Client: My target is a bacterial acyl carrier protein: MMTAVEDRIYRVVSDIMGVPVGEINDESSPDTIAAWESLSHISLVLGLEAEFGISLDPEDVLEMLSVGLIKTILSEKVAA

The starting nanobody, numbered sequentially along its chain, is: QVQLQESGGGLEQAGDSLRLSCAASGLTLSKNNIGWFRQAPGKEREFVAYITRRRGITYYTNSVKGRFTISRDNAKNTVYLQMNSLKPEDTAVYYCARHTGYGLPLPAEYYDYWGQGTQVTVSS

This is the structural model for those sequences.
């Protein structure tokens, strides 16, 4: 049901936000996860960079506003 | 000099639709991340909607998802907020603003140019 890349994204979000991985979905966002705020958002970006060995520029960060959007942006970075 | 100007506010009834416009001079809106905020009397300014310059990604606060749509017309250098299914709790002064490009996208403190605001009043 979930790709290996999706599974890794969900686990990083789960670890950073303190939410069980099974409760994470594409609609998960700062509006649905109370722990998802400015500081934890920065931690999430760093965690994703470390997990995937990539760099996320400020424009990417400003567009990472849900797990679904994160998946879209990371798929572009990993495929490149 | 940079100026943002909101227009299109008015008095509406619950269930009505209204479209706000944010026109810019001295600033190309398609090259900037743009947000809409609103402020009800006695409350802090709150985030409503956001559109990004790179991918045109849109994001909405939960209370307006499915009812409000942010969009951009690059030829007219204008950003719009389409407000459908209006509720009395949508009553506020609505502001458009330019994101600095630094910090986070939702907190108002990261926006440096603001319009004058347009009043939207929704009666029950």
């Amino acid at each position: 049901m979930m790709t290996a890349v999706e599974d890794r994204i969900y686990r990083v979000v789960s670890d950073i936000m303190g939410v069980p991985v099974g409760e994470i979905n594409d609609e998960s966002s700062p509006d649905t996860i109370a722990a998802w705020e400015s500081l934890s958002h920065i931690s999430l970006v760093l965690g994703l960079e470390a997990e995937f060995g990539i760099s996320l520029d400020p424009e990417d960060v400003l567009e990472m506003l849900s797990v679904g959007l994160i998946k879209t942006i990371l798929s572009e970075k990993v495929a490149a | 000099q940079v100026q943002l100007q909101e227009s299109g506010g008015g008095l509406e009834q619950a269930g009505d639709s209204l479209r706000l416009s944010c026109a810019a001079s001295g600033l190309t809106l398609s090259k900037n991340n743009i947000g809409w905020f609103r402020q009800a009397p006695g409350k802090e300014r709150e985030f409503v909607a956001y559109i990004t310059r790179r991918r045109g990604i849109t994001y909405y606060t939960n209370s307006v998802k499915g009812r409000f749509t942010i969009s951009r017309d690059n030829a007219k250098n204008t950003v719009y907020l389409q407000m459908n299914s209006l509720k009395p709790e949508d009553t506020a002064v609505y502001y458009c603003a330019r994101h600095t490009g630094y910090g986070l996208p939702l907190p108002a403190e990261y926006y440096d140019y603001w319009g004058q605001g347009t009043q939207v009043t929704v009666s029950s």

Consultant: All structures and effects on binding here are computational predictions, not measurements.

Client: What do p.Asn33Tyr and p.Tyr50Ile do in the nanobody?

Consultant: The pair is predicted to be neutral. In CDR1, Tyr33 packs against target Leu62, which asparagine only grazed, while in CDR2, Ile50 gives up most of tyrosine's contact with target Leu65. Gain and loss may cancel, and the starting design stays.

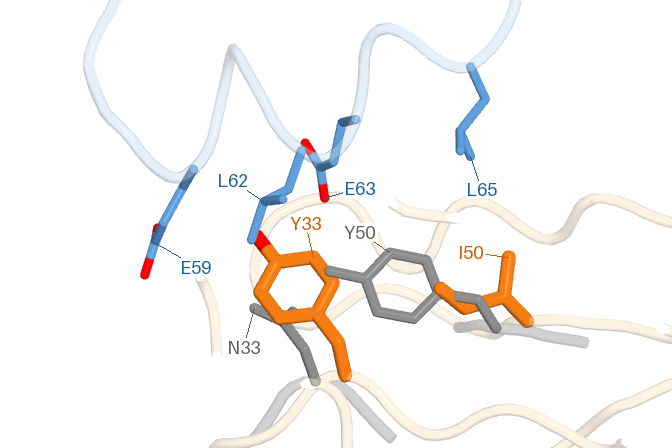
Mutations p.Asn33Tyr and p.Tyr50Ile near target Leu62 and Leu65, with old side chains gray, new ones orange and target residues blue. The close-ups each come from a single predicted structure, whose polar contacts are dashed; the text counts only contacts that most of the models share.

Client: What about p.Arg54Ser with p.Gly56Phe, both in CDR2?

Consultant: They are predicted to destabilize the complex, and no reliable pose emerges. Arg54 formed salt bridges with target Asp57 and Asp60, which uncharged serine cannot replace. A ring in place of Gly56, beside target Glu63, may also strain the loop.

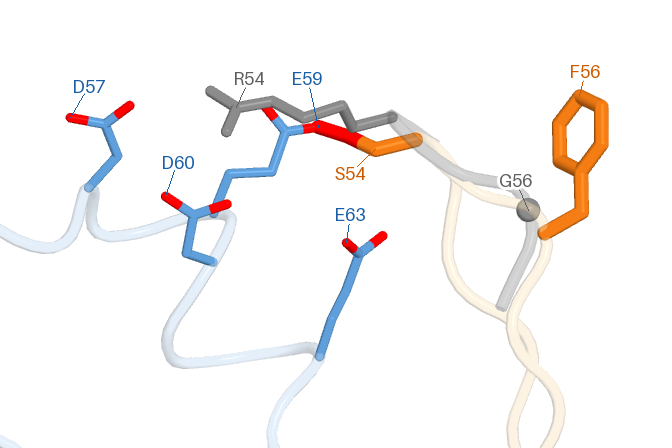
Mutations p.Arg54Ser and p.Gly56Phe with target Asp57, Glu59, Asp60 and Glu63.

Client: And p.Arg53Leu with p.Ile57Tyr?

Consultant: The modelled interface is about as good as before, so neither is kept. Leu53 trades arginine's salt bridge to target Glu59 for a backbone hydrogen bond. Tyr57 retains isoleucine's packing on target Glu63 and Leu69 and also reaches Ile73, without a net benefit.

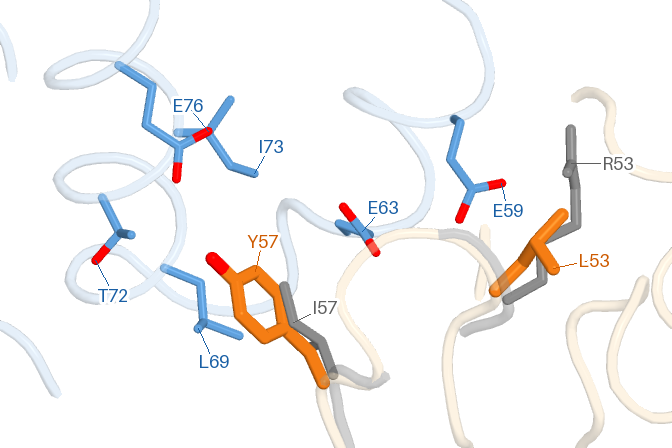
Mutations p.Arg53Leu and p.Ile57Tyr with target Glu59, Glu63, Leu69 and Ile73.

Client: How do p.Gly56Asp and p.Pro105Leu fare?

Consultant: This mutant is predicted to be deleterious. The contacts don't explain it: Asp56 still just brushes target Glu63, and Leu105 in CDR3 covers target Leu62 and Leu65 as proline did. Negative charge near an acidic surface, or lost proline rigidity, could be responsible.

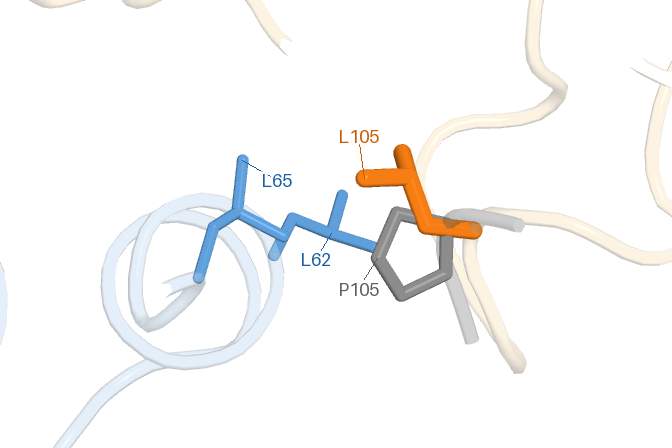
Mutation p.Pro105Leu beside target Leu62 and Leu65.

Client: Suppose we combine p.Asn33Val, p.Thr52Asn, p.Arg55Met and p.Tyr59Ser.

Consultant: The modelled interface deteriorates sharply, leaving no trustworthy pose. Thr52 hydrogen-bonded to target Glu63, Arg55 paired with target Asp60, Glu63 and Glu76, and Tyr59 hydrogen-bonded to target Asp31. Removing so much polar anchoring probably matters, though no single mutation can be blamed.

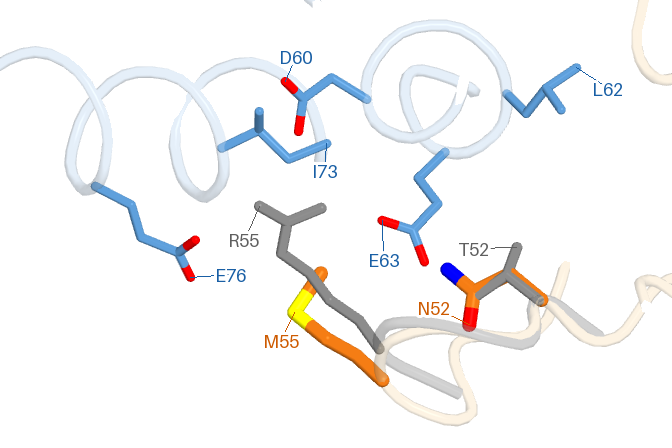
Mutations p.Arg55Met and p.Thr52Asn, laid onto the earlier pose, with target Asp60, Glu63 and Glu76.

Client: What happens with p.Arg54Lys and p.Ile57Phe?

Consultant: They are predicted to stabilize the complex, making this the best design so far. Lys54 preserves the salt bridges to target Asp57 and Asp60, without arginine's close approach to the like-charged target Lys77. Phe57 extends the packing from target Glu63 and Leu69 to Thr72 and Ile73. A broad nonpolar ring plausibly suits that largely hydrophobic helical patch, but either mutation could contribute.

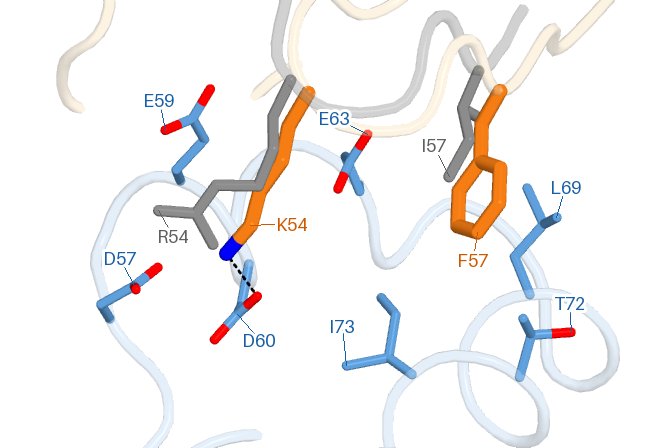
Mutations p.Arg54Lys and p.Ile57Phe with target Asp57, Asp60, Leu69, Thr72 and Ile73.

Client: On that design, what about p.Asn33Phe and p.Thr58Ile?

Consultant: The predicted effect is deleterious. Phe33 adds packing on target Glu59 and Leu62, but Ile58 loses threonine's faint contact with target Leu69, and binder Tyr50 no longer hydrogen-bonds to the target's Leu62 backbone. The added bulk may disturb its neighbours.

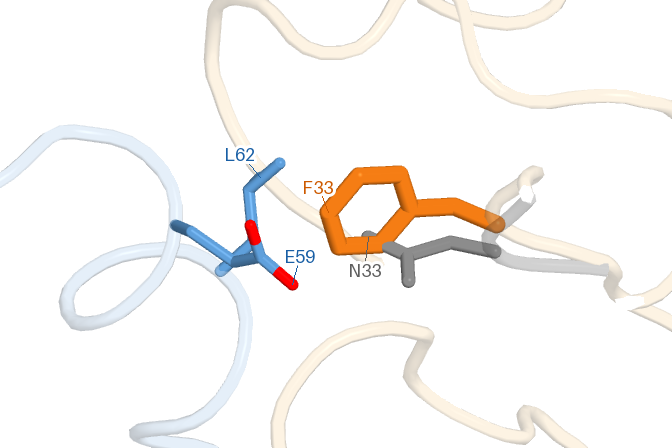
Mutation p.Asn33Phe beside target Glu59 and Leu62.

Client: And p.Arg55Met together with p.Leu104Phe?

Consultant: The pair is predicted to destabilize the complex severely. In CDR3, Phe104 adds target Pro30 and Glu37 to leucine's contacts with Ser38 and His41. However, Met55 loses the salt bridges to target Asp60, Glu63 and Glu76, and binder Lys54 lets go of target Asp57. Losing a positive charge amid those carboxylates is the likelier cause.

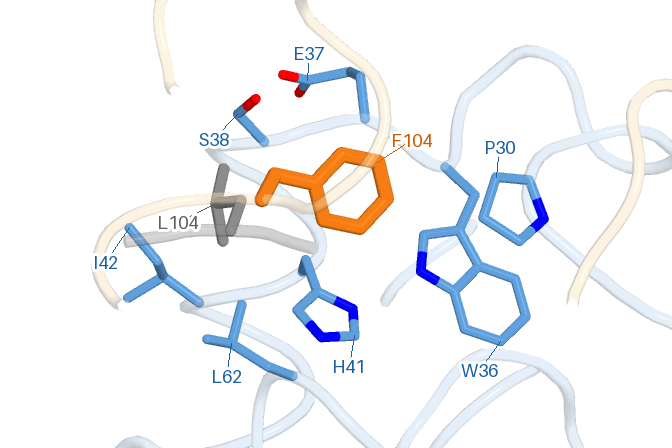
Mutation p.Leu104Phe with target Pro30, Glu37, Ser38 and His41.

Client: What do you expect from p.Gly56Tyr and p.Gly103Ala?

Consultant: The modelled interface deteriorates. Like the glycines, both new residues hardly reach the target. Elsewhere, binder Tyr50 loses its hydrogen bond to target Leu62, and binder His99 stops packing there. The glycines may allow loop shapes that larger residues disfavor.

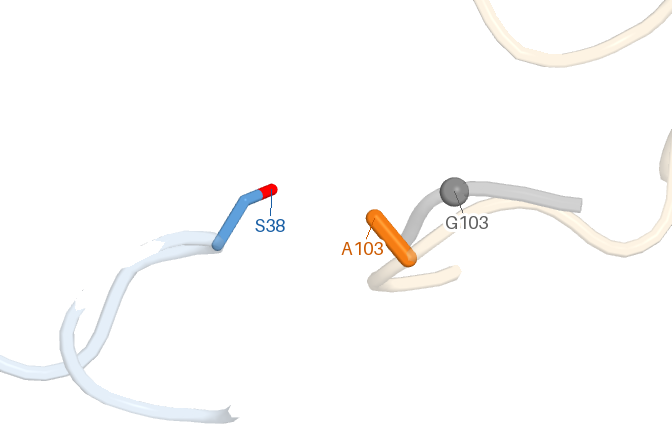
Mutation p.Gly103Ala near target Ser38, with the old binder laid onto the new pose.

Client: Take p.Asn33Asp, p.Phe57Tyr, p.Gly101His and p.Pro105Gly.

Consultant: These are predicted to be strongly deleterious, with no dependable pose. Glycine removes the ring that Pro105 laid against target Leu62 and Leu65, and Asp33 brings negative charge toward an acidic face. Tyr57 was tolerated earlier, so it seems a weaker suspect.

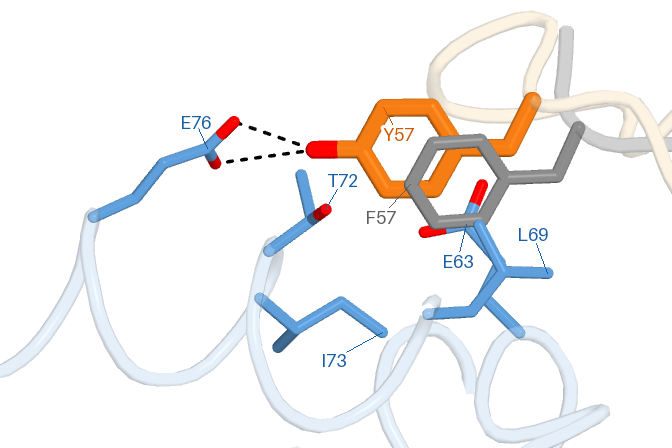
Mutation p.Phe57Tyr with target Glu63, Leu69, Thr72 and Ile73.

Client: How about p.Arg53Trp with p.Lys54Arg?

Consultant: The modelled interface improves, and this becomes the best design so far. Trp53 packs on target Glu59 despite giving up the salt bridge, and binder Asn33 gains a hydrogen bond to that glutamate. The restored Arg54 pairs with target Asp57 and Asp60 as lysine did. Position 53 apparently needs no charge, and the broad indole may cover the glutamate well, though its effect isn't isolated.

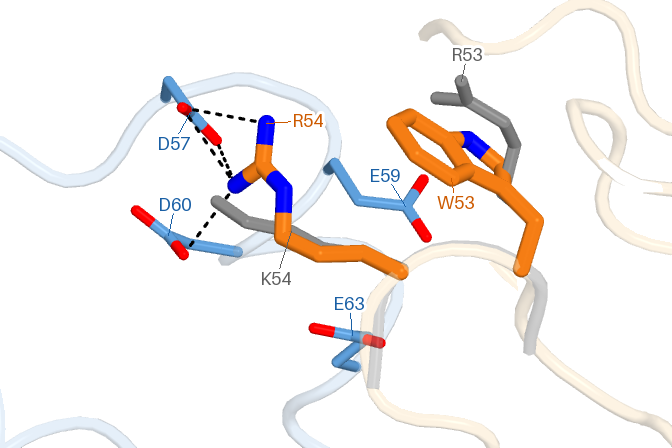
Mutations p.Arg53Trp and p.Lys54Arg with target Asp57, Glu59 and Asp60.

Client: From there, what about p.Arg54Lys, p.Phe57Ile, p.Tyr102Ser and p.Tyr110Asp?

Consultant: Together they are predicted to destabilize the complex. This time Lys54 misses target Asp57 and sits near target Lys77. Ile57 falls short of target Thr72 and Ile73, and Ser102 loses tyrosine's packing on target Pro58. Position 110 makes no lasting contact either way. Several losses probably add up.

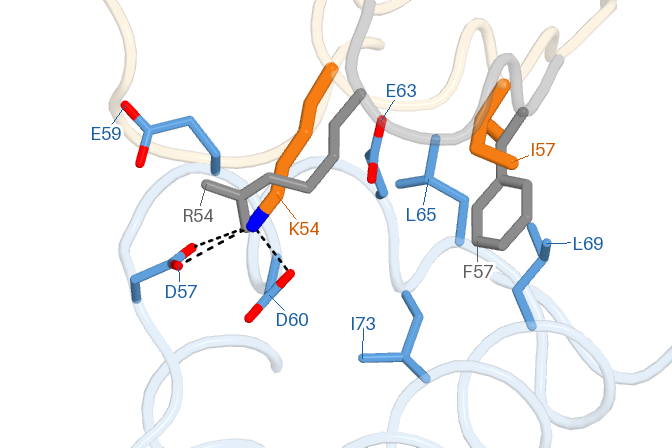
Mutations p.Arg54Lys and p.Phe57Ile with target Asp57, Asp60, Leu69 and Ile73.

Client: And p.Thr52Arg, p.Trp53His, p.Phe57Asn and p.Thr58Ile?

Consultant: A large deterioration is predicted, and the pose becomes uncertain. Arginine may be too long for the place where Thr52 hydrogen-bonded to target Glu63, while small, polar Asn57 seems ill suited to target Leu69 and Ile73. Their separate effects are unknown.

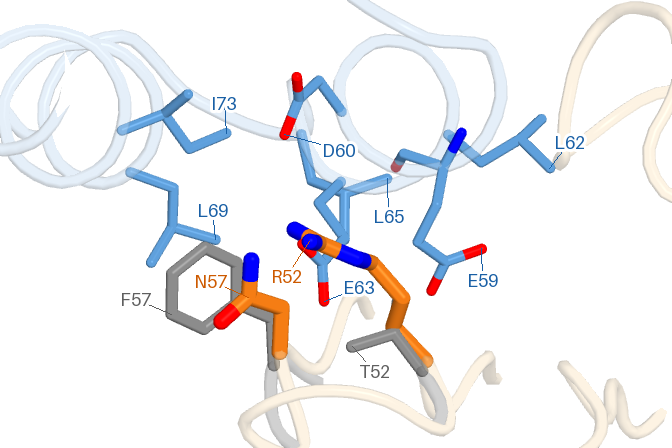
Mutations p.Thr52Arg and p.Phe57Asn, laid onto the earlier pose, with target Glu63, Leu69 and Ile73.

Client: What would p.Tyr59Phe and p.Pro107Tyr do?

Consultant: They are predicted to be deleterious. Phe59 still rests on target Ser29 and Leu65, but lacks the hydroxyl and loses tyrosine's hydrogen bonds to Ser29 and Asp31. Tyr107, like proline, only skims the target near Ser38. This suggests that position 59 benefits from a hydrogen-bonding tip.

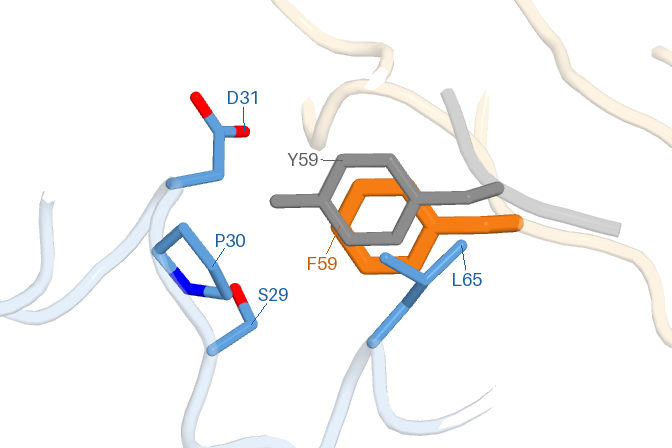
Mutation p.Tyr59Phe with target Ser29, Pro30, Asp31 and Leu65.

Client: Consider p.Asn33Ala with p.Phe57Ile.

Consultant: The modelled interface deteriorates greatly. Ala33 cannot make asparagine's hydrogen bond to target Glu59, and Ile57 again leaves target Thr72 and Ile73 uncovered. Binder Arg55 and Pro105 also lose packing, on target Ile73 and Leu62 respectively, so the damage appears to spread.

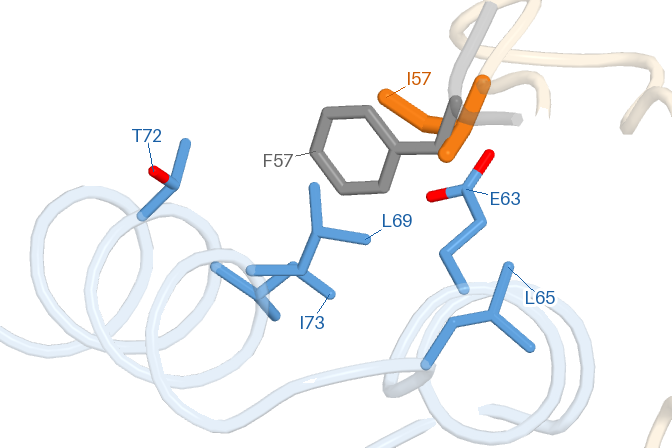
Mutation p.Phe57Ile with target Glu63, Leu69, Thr72 and Ile73.

Client: What about p.Arg54Lys plus p.Arg55Tyr?

Consultant: This mutant is predicted to destabilize the complex markedly, and has no credible pose. Lys54 was compatible with an earlier gain, so suspicion falls on Tyr55, which cannot reproduce arginine's salt bridges to target Asp60, Glu63 and Glu76.

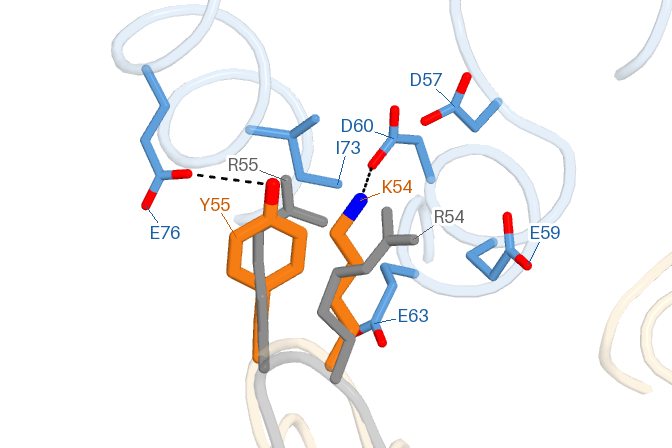
Mutations p.Arg54Lys and p.Arg55Tyr with target Asp57, Asp60, Glu63 and Glu76.

Client: And p.Arg54Gly with p.Pro105Lys?

Consultant: The prediction is strongly deleterious, again without a settled pose. Glycine removes the side chain that paired with target Asp57 and Asp60, while lysine puts a charge where proline met the hydrophobic target Leu62 and Leu65. Either could be costly.

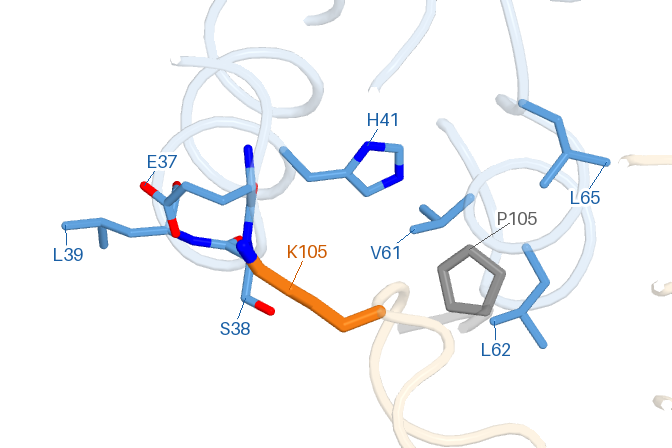
Mutation p.Pro105Lys, laid onto the earlier pose, near target Leu62 and Leu65.

Client: How do p.Asn32Tyr, p.Tyr50Asn, p.Thr58Phe and p.Tyr59Arg fare?

Consultant: They are predicted to be beneficial, and all carry forward into the best design so far. Arg59 keeps tyrosine's hydrogen bond to target Ser29 and packing on Leu65, and adds salt bridges to Glu27 and Asp31. Asn50 stays against target Leu65 but loses the hydrogen bond to the Leu62 backbone. Tyr32 makes no lasting contact, and Phe58 only faint ones. Matching the acidic loop with arginine is the most plausible explanation, although this mutant doesn't isolate it.

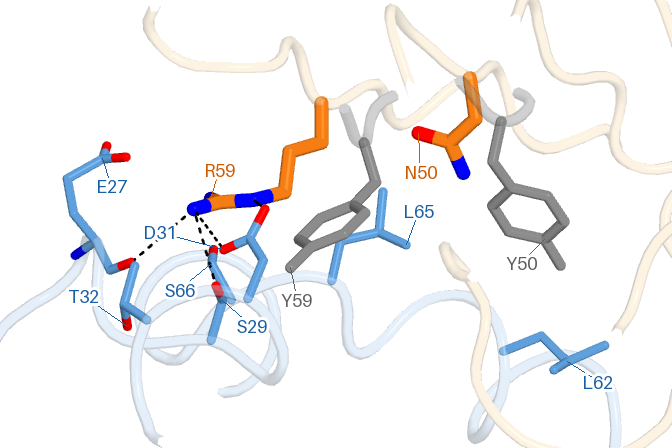
Mutations p.Tyr59Arg and p.Tyr50Asn with target Glu27, Ser29, Asp31, Leu62 and Leu65.

Client: On that background, what about p.Leu104Ala and p.Pro105Leu?

Consultant: The modelled interface deteriorates badly. Ala104 loses leucine's packing on target Pro30, Glu37, Ser38 and His41, presumably because it is too short. Leu105 keeps target Leu62 but loses Leu65, as does binder Asn50.

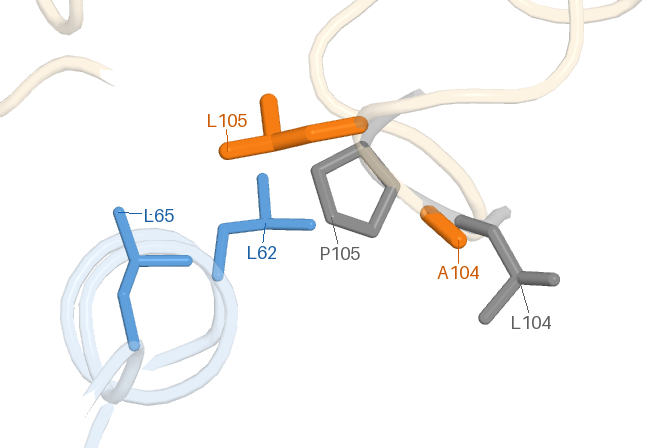
Mutations p.Leu104Ala and p.Pro105Leu near target Leu62 and Leu65, with the old binder laid onto the new pose.

Client: Which design is best overall?

Consultant: The one carrying p.Asn32Tyr, p.Tyr50Asn, p.Arg53Trp, p.Ile57Phe, p.Thr58Phe and p.Tyr59Arg. Its modelled interface is confident and far better than the starting one.

Its sequence is: QVQLQESGGGLEQAGDSLRLSCAASGLTLSKYNIGWFRQAPGKEREFVANITWRRGFFRYTNSVKGRFTISRDNAKNTVYLQMNSLKPEDTAVYYCARHTGYGLPLPAEYYDYWGQGTQVTVSS

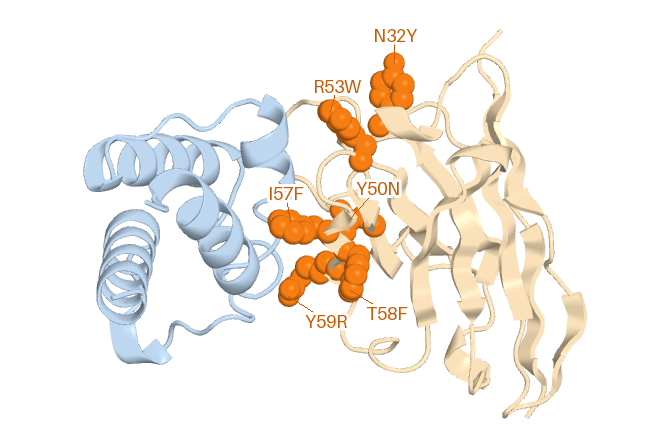
The final complex, with the target pale blue, the binder pale orange and side chains that differ from the start as orange spheres.

Client: So what does this target want from a binder?

Consultant: The predictions favor positive charge facing its acidic patches, mostly from CDR2: arginine or lysine at 54 for target Asp57 and Asp60, Arg55 for target Asp60, Glu63 and Glu76, and Arg59 for target Glu27 and Asp31. Small hydrogen-bonding residues complete this, with Thr52 meeting target Glu63 and Asn33 joining the bulky Trp53 at target Glu59.

They also favor close nonpolar packing: Phe57 over target Leu69, Thr72 and Ile73, Pro105 on target Leu62 and Leu65, and a leucine-sized side chain at 104 against target Ser38 and His41.

Most mutations came in groups, so individual roles are inferred. Still, the predictions argue against removing the charge at binder position 54 or 55, shrinking 57 or 104, replacing Gly56 or Pro105, and adding acidic residues near this already acidic surface.